Mutating a minibinder against the lactose-specific EIIA component

The binder covered a helical surface on the PTS system lactose-specific EIIA component of Staphylococcus aureus, where aromatic and aliphatic side chains lie among acidic and polar ones. The structures and outcomes described here were computed, and none was verified by measurement.

Target sequence: MNREEVQLLGFEIVAFAGDARSKFLEALTAAQAGDFAKADALIEEGNNCIAEAHRAQTSLLAKEAQGDDIAYSVTMMHGQDHLMTTILLKDLMKHLLEFYKRG

Starting minibinder, 68 residues: SFNLAEGARLTKRYIENEKDPEKAQKALDLGIFIVVNAEYPEIVLSALKKLEALVDDEEFKEFLRAAQ

This is the structural model for those sequences.
Amino acid sequence: MNREEVQLLGFEIVAFAGDARSKFLEALTAAQAGDFAKADALIEEGNNCIAEAHRAQTSLLAKEAQGDDIAYSVTMMHGQDHLMTTILLKDLMKHLLEFYKRG
Amino acid sequence: SFNLAEGARLTKRYIENEKDPEKAQKALDLGIFIVVNAEYPEIVLSALKKLEALVDDEEFKEFLRAAQ
């Protein structure tokens, strides 16, 4: 994959991870207001965004496994940063909601 | 609220159909700037207007106008 192709995948990962992060933060706001049904729906939407970002990452890993040379892209590296920090937030969501439920 | 994933899908669709590689790269560069700086609306406003003017896809133009 050339640099421009890797750059486009990185762009997609940043966008999907960014949307997932926004959904998770909105879910915490809903939980703080006591609306746990809305919080759960927003978490599901965020998980769908992560799934999109994972598909883009998996396509890159598949090309590497096939012996394709993967060009360096700062955008792709930044996309990895966004995805990893958003996955950490996803992993914390259950615990954060539990705190609001205990009130 | 602002939908970065939908913006990315529209940007990718434009790039895949654009025959001029310089226009396609300009759209991608503007799209990257927008998603990286999405937390700062004042910074991305100029890029949103430039991308709207660059693309000839009316659905994408309407999306970009709504983001402004």

At the start, binder residues A8 and T11 in helix 1 and L28, I32 and V35 in helix 2 surrounded target F11. Binder L4 lay across target A15, G18 and D19. Each variant was made from the baseline, the best design so far, and compared with it. Mutations always refer to the binder.

1. Versus the baseline, the L4K/A8Y/G31F variant was predicted to be the weaker binder. Binder K4 kept the leucine's contacts, Y8 reached beyond target F11 to L8 and E12, hydrogen bonding to the latter, and binder F31 added packing on target F11. However, binder K12 lost its salt bridge to target E12, and binder L28 left target L8. The added bulk may have displaced useful contacts.

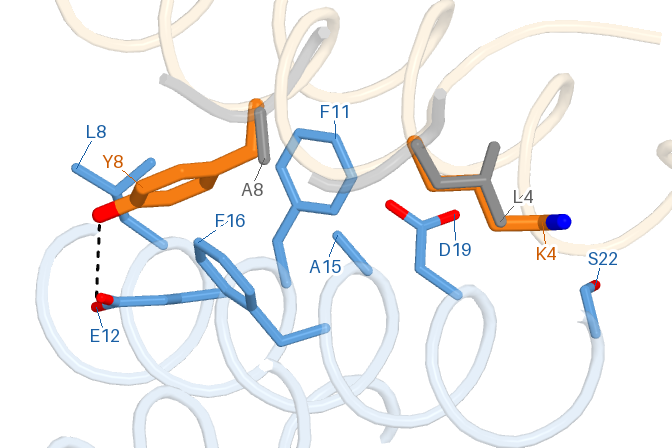
L4K/A8Y near target F11, E12 and D19, with old side chains in gray, new ones in orange and target residues in blue. These views use one predicted model apiece and draw its polar contacts as dashes; the discussion ignores those that don't recur across predictions.

2. The binder was changed by L4I/A8D, and a large predicted impairment followed. The variant could not be placed reliably on the target, leaving its contacts unknown. One plausible cause was the aspartate, which put a negative charge where alanine had met the nonpolar ring of target F11.

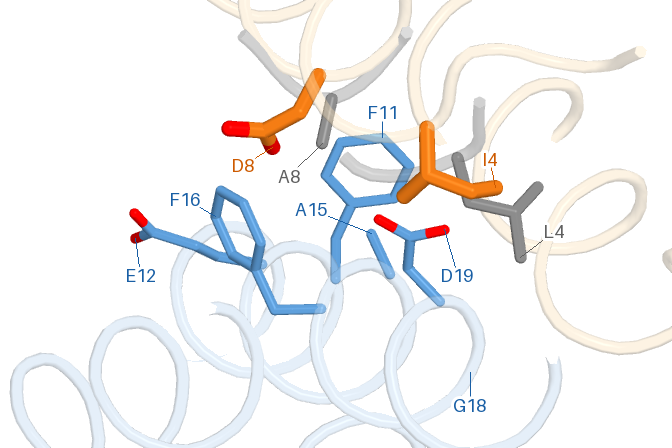
L4I/A8D with target F11, E12, A15 and D19.

3. The binder carrying L4F/R13K/L28F was predicted to fall far short of the baseline. Both leucines had been at the interface, L28 against target Q7, L8 and F11, whereas binder R13 had no lasting contact. No dependable arrangement of the complex emerged, so contacts could not explain the loss.

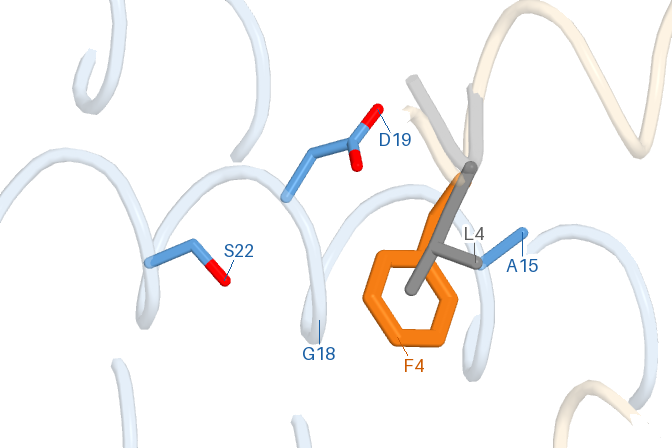
L4F with target A15, G18, D19 and S22.

4. For L4R/Q25R/K26E, the predicted binding verdict was a slight improvement. Binder R4 retained the leucine's packing and added a salt bridge to target D19, plus hydrogen bonds to target S22 and the G18 backbone. Binder R25 kept the hydrogen bond to target Q7 and paired with target E4, while position 26 stayed out of contact. These gains were perhaps partly offset by R25 approaching positively charged target R3, and by lost packing on target Q7 and E12. This variant became the baseline.

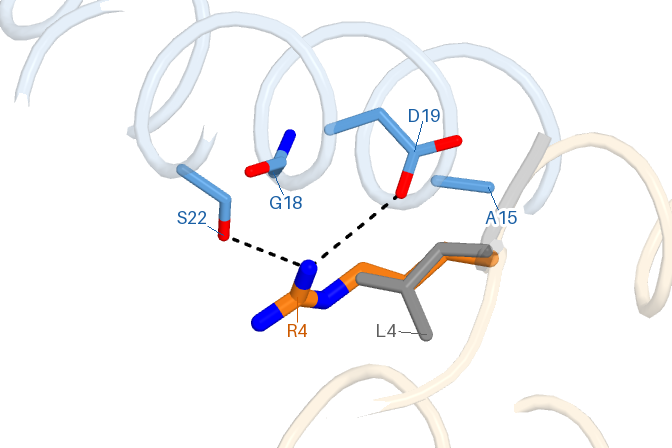
L4R beside target A15, G18, D19 and S22.

5. Against the new baseline, G7L/A8F was predicted to be much the stronger binder. Where alanine had met only target F11, binder F8 spanned target L8, F11 and E12. Binder L7 merely grazed target F11, so the broad aromatic ring was the likelier contributor, although the mutations were not separated. Binder K12 lost its salt bridge and binder L28 its packing on target F11. Both mutations were carried forward.

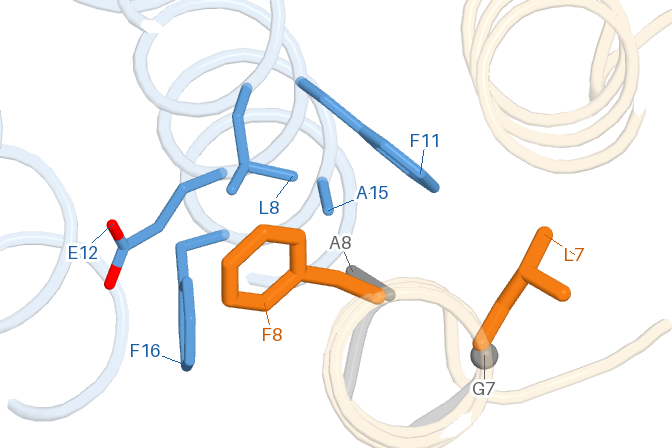
G7L/A8F facing target L8, F11 and E12.

6. The binder was changed by A5I/F8I, and modelled binding was severely impaired. No trustworthy placement was found. Binder A5 had rested on target F16 with a backbone hydrogen bond to target D19. Branched isoleucine might have crowded that spot, or failed to replace the ring's reach at position 8.

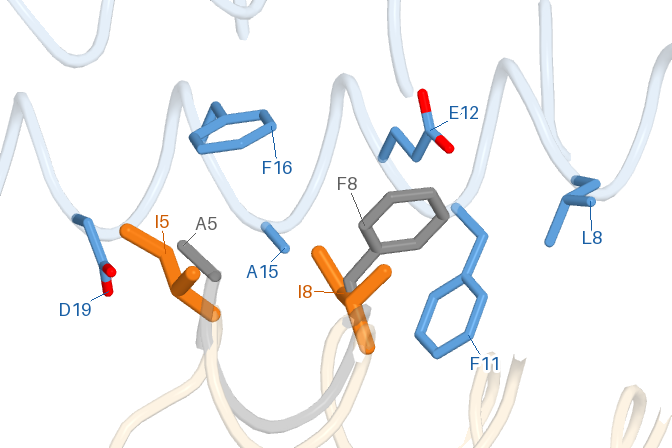
A5I/F8I with target L8, F11, F16 and D19.

7. Carrying F2L/K19P, the binder roughly matched the baseline in predicted binding. Both positions lay in loops: residue 2 only brushed target D19 before and after, and residue 19 had no persistent target contact. Elsewhere, binder V35 gained target A15 while binder L28 lost target L8. The baseline was retained.

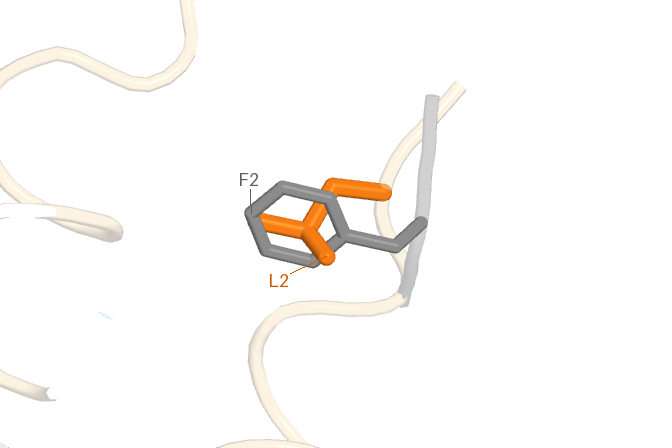
F2L, with no target residue near enough to be drawn.

8. With R4L/F8Q/R25Q, the computed verdict was worse binding. Restoring binder L4 and Q25 removed the salt bridges to target D19 and E4, along with the arginines' side-chain hydrogen bonds. Binder Q8 touched target F11, E12 and A15 but no longer reached target L8. Charge pairing and aromatic packing disappeared together, so either could have mattered.

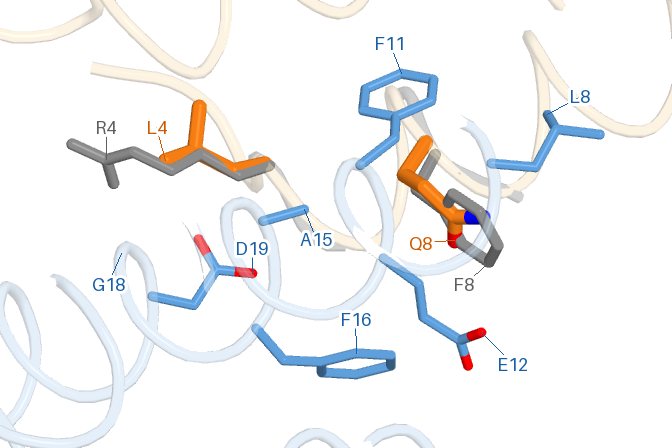
R4L/F8Q near target L8, F11, E12 and D19.

9. Relative to the baseline, R4F/L28F was expected to bind far more weakly. Binder F4 preserved the packing and backbone hydrogen bond but gave up arginine's other polar contacts. At position 28, leucine had touched target E4 and L8, whereas phenylalanine lay against target Q7, L8 and F11. The same pair of phenylalanines had appeared in variant 3, suggesting that at least one fitted poorly.

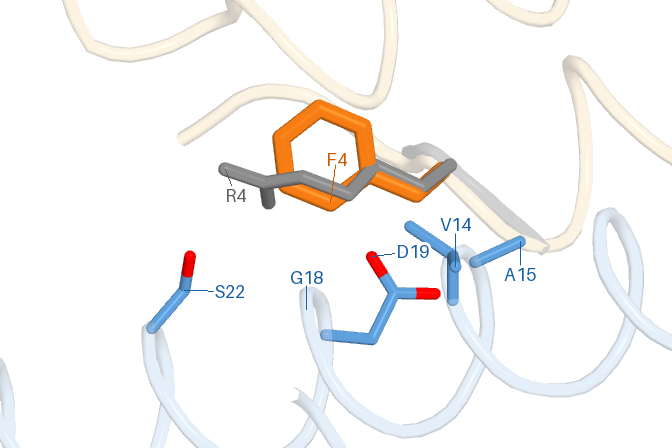
R4F beside target A15, G18, D19 and S22.

10. The binder was changed by K12I/E39W, and a steep drop in predicted binding followed. Position 12 switched from target L8 to F11, and W39, in a binder loop, settled against target R21, which the glutamate had only skimmed. Meanwhile binder F8 lost target L8, and binder R25 lost its salt bridge to target E4. The new hydrophobic contacts may have come at the expense of more useful ones.

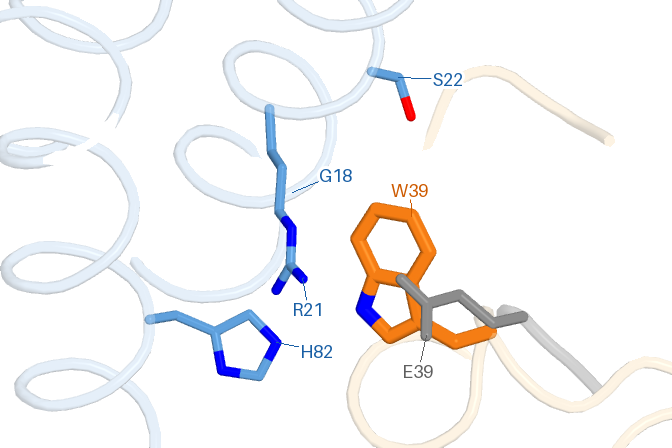
E39W near target G18, R21, S22 and H82.

11. The binder bearing V35Y/E39D greatly underperformed the baseline in modelled binding. Binder Y35 added target A15 to the valine's contacts with target F11 and V14, while binder D39 made no stable contact. Binder R4 lost its packing on target A15 and G18 and its hydrogen bond to G18. The tyrosine may have crowded it away, and gains elsewhere, including a salt bridge from binder D29 to target R3, did not compensate.

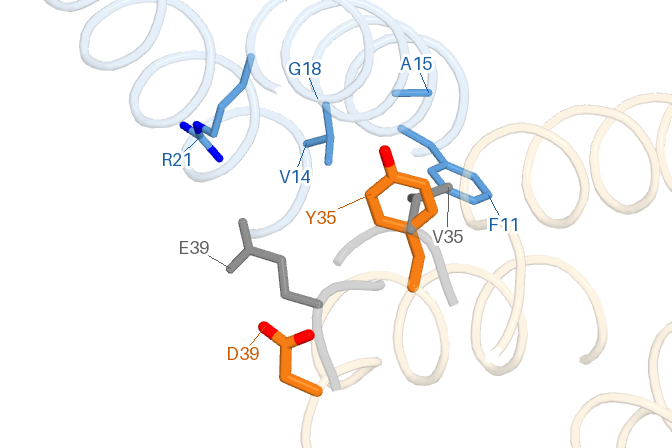
V35Y/E39D with target F11, V14, A15 and R21.

12. For N3S/F8Y/T11V, predicted binding held steady. Binder S3 formed a hydrogen bond to target D19, which asparagine had scarcely reached. Binder Y8 preserved the ring's packing and added a hydrogen bond to target E12, and binder V11 met target F11 as threonine had. The extra hydrogen bonds brought no net benefit, possibly because polar groups must shed water to form them. The baseline stayed.

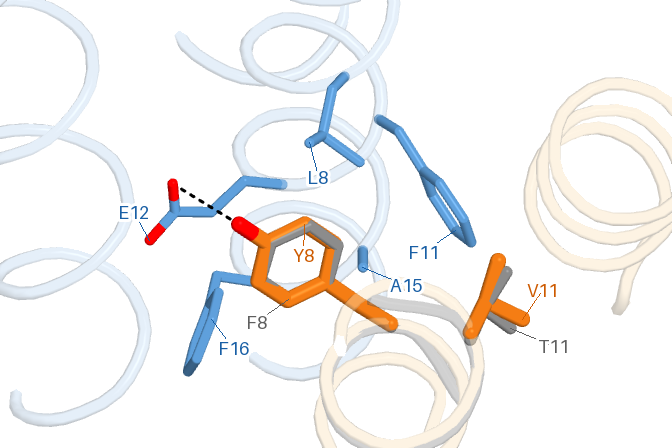
F8Y/T11V facing target L8, F11 and E12.

13. Compared with the baseline, N3A/L28E/I32F was the weaker predicted binder. Position 3 remained marginal, while binder E28 traded the leucine's contacts with target E4 and L8 for target F11, putting a charge against a nonpolar ring. Binder F32 kept target F11 and T75 and reached target V14, which binder V35 lost. The salt bridge from binder R25 also broke. Misplaced charge and crowding were both plausible causes.

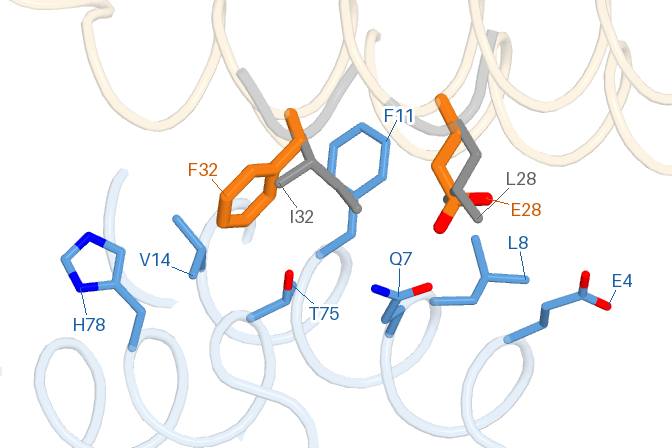
L28E/I32F near target E4, L8, F11, V14 and T75.

14. The binder was changed by N3S/R4Q, and predicted binding was enhanced. Binder S3 again turned a glancing contact with target D19 into a hydrogen bond. Binder Q4 kept the packing on target A15 and G18 and the backbone hydrogen bond to D19, without arginine's salt bridge or other hydrogen bonds. Serine may have served D19 in arginine's place, but it had brought no net gain in variant 12, so the credit went to the pair. Both mutations entered the baseline.

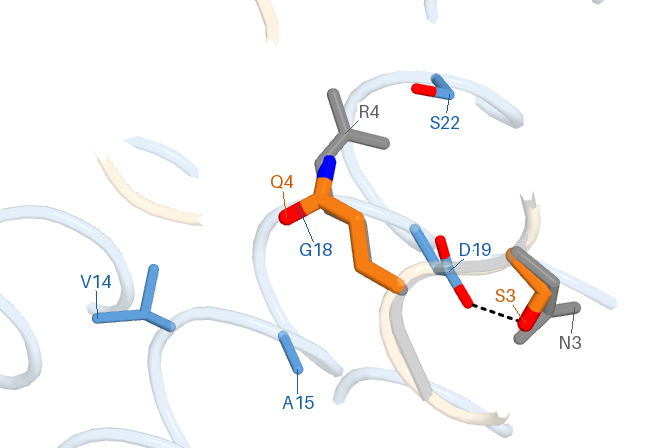
N3S/R4Q beside target A15, G18 and D19.

15. With Q4F/R25K, the binder was predicted to perform about as well as this baseline, which was kept. Binder F4 reproduced the glutamine's contacts. Binder K25 lost the salt bridge to target E4 and the hydrogen bond to target Q7, perhaps offset by new packing of binder L7 on target F11 and binder L28 on target E4. The tolerance of F4 here cast suspicion on L28F in variants 3 and 9, though their backgrounds differed.

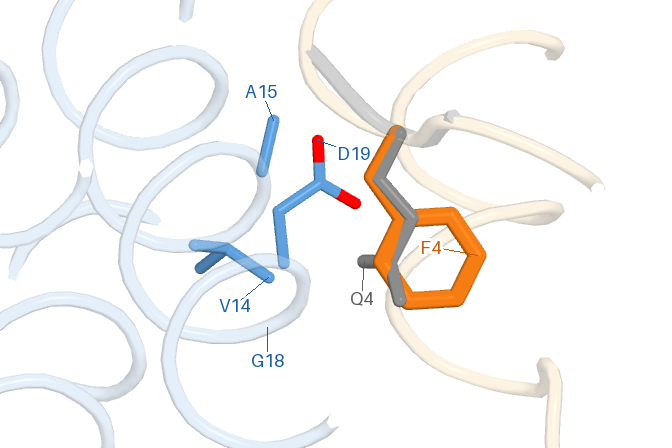
Q4F with target V14, A15, G18 and D19.

16. For A5Y/R25N, the modelled verdict was worsened binding. Binder Y5 made the same contacts as alanine with target F16 and D19, while binder N25 lost hold of target E4 and Q7. The shorter, uncharged side chain at 25 or the extra bulk at 5 could have been responsible.

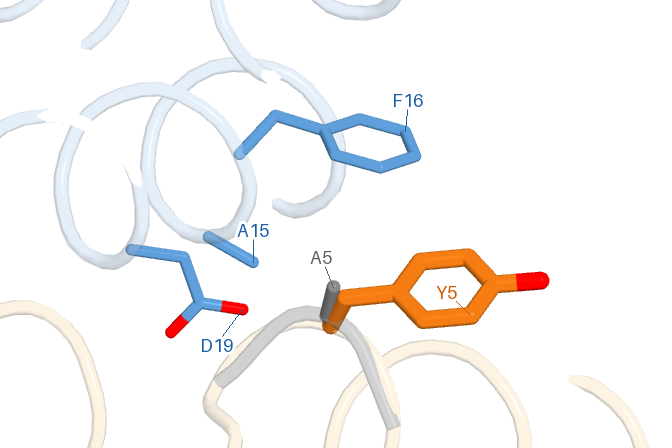
A5Y near target A15, F16 and D19.

The best design overall was variant 14, which carried N3S/L4Q/G7L/A8F/Q25R/K26E relative to the start. It was predicted to bind far better than the starting design, with a confidently modelled interface.

Final sequence: SFSQAELFRLTKRYIENEKDPEKAREALDLGIFIVVNAEYPEIVLSALKKLEALVDDEEFKEFLRAAQ

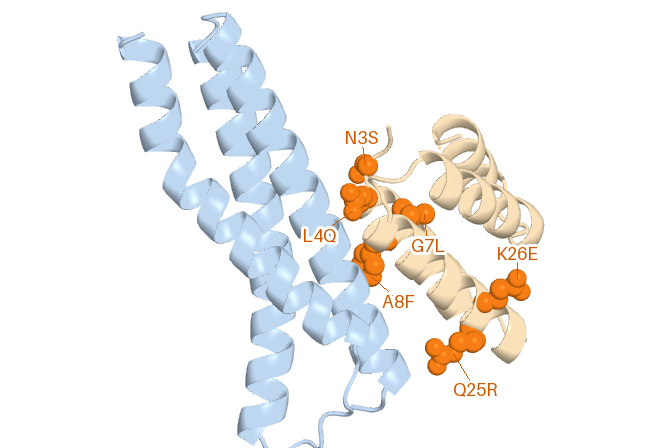
The final complex, with the target in pale blue, the binder in pale orange and side chains that differ from the start as orange spheres.

The predictions favored an aromatic ring at binder position 8, spanning target L8, F11 and E12. Phenylalanine arrived with L7 in the largest gain, and tyrosine was tolerated in one combination. Around it, they favored keeping moderately sized side chains: binder T11, I32 and V35 on target F11, binder L28 on target L8, and binder V36 on target H78.

Near target D19, the favored arrangement was a small hydrogen bond donor, serine, at binder position 3, together with Q4 and A5, which supplied backbone hydrogen bonds and covered target A15, F16 and G18. Position 4 did not need a positive charge. Near target E4 and Q7, a long, positive side chain at binder position 25 appeared suitable.

The changes to avoid, each seen only in combination, were aspartate, isoleucine or glutamine at binder position 8, phenylalanine or glutamate at 28, larger residues at 5, 31, 32 or 35, and the K12I/E39W pair. Extra contacts often accompanied weaker predicted binding when established ones were lost in exchange.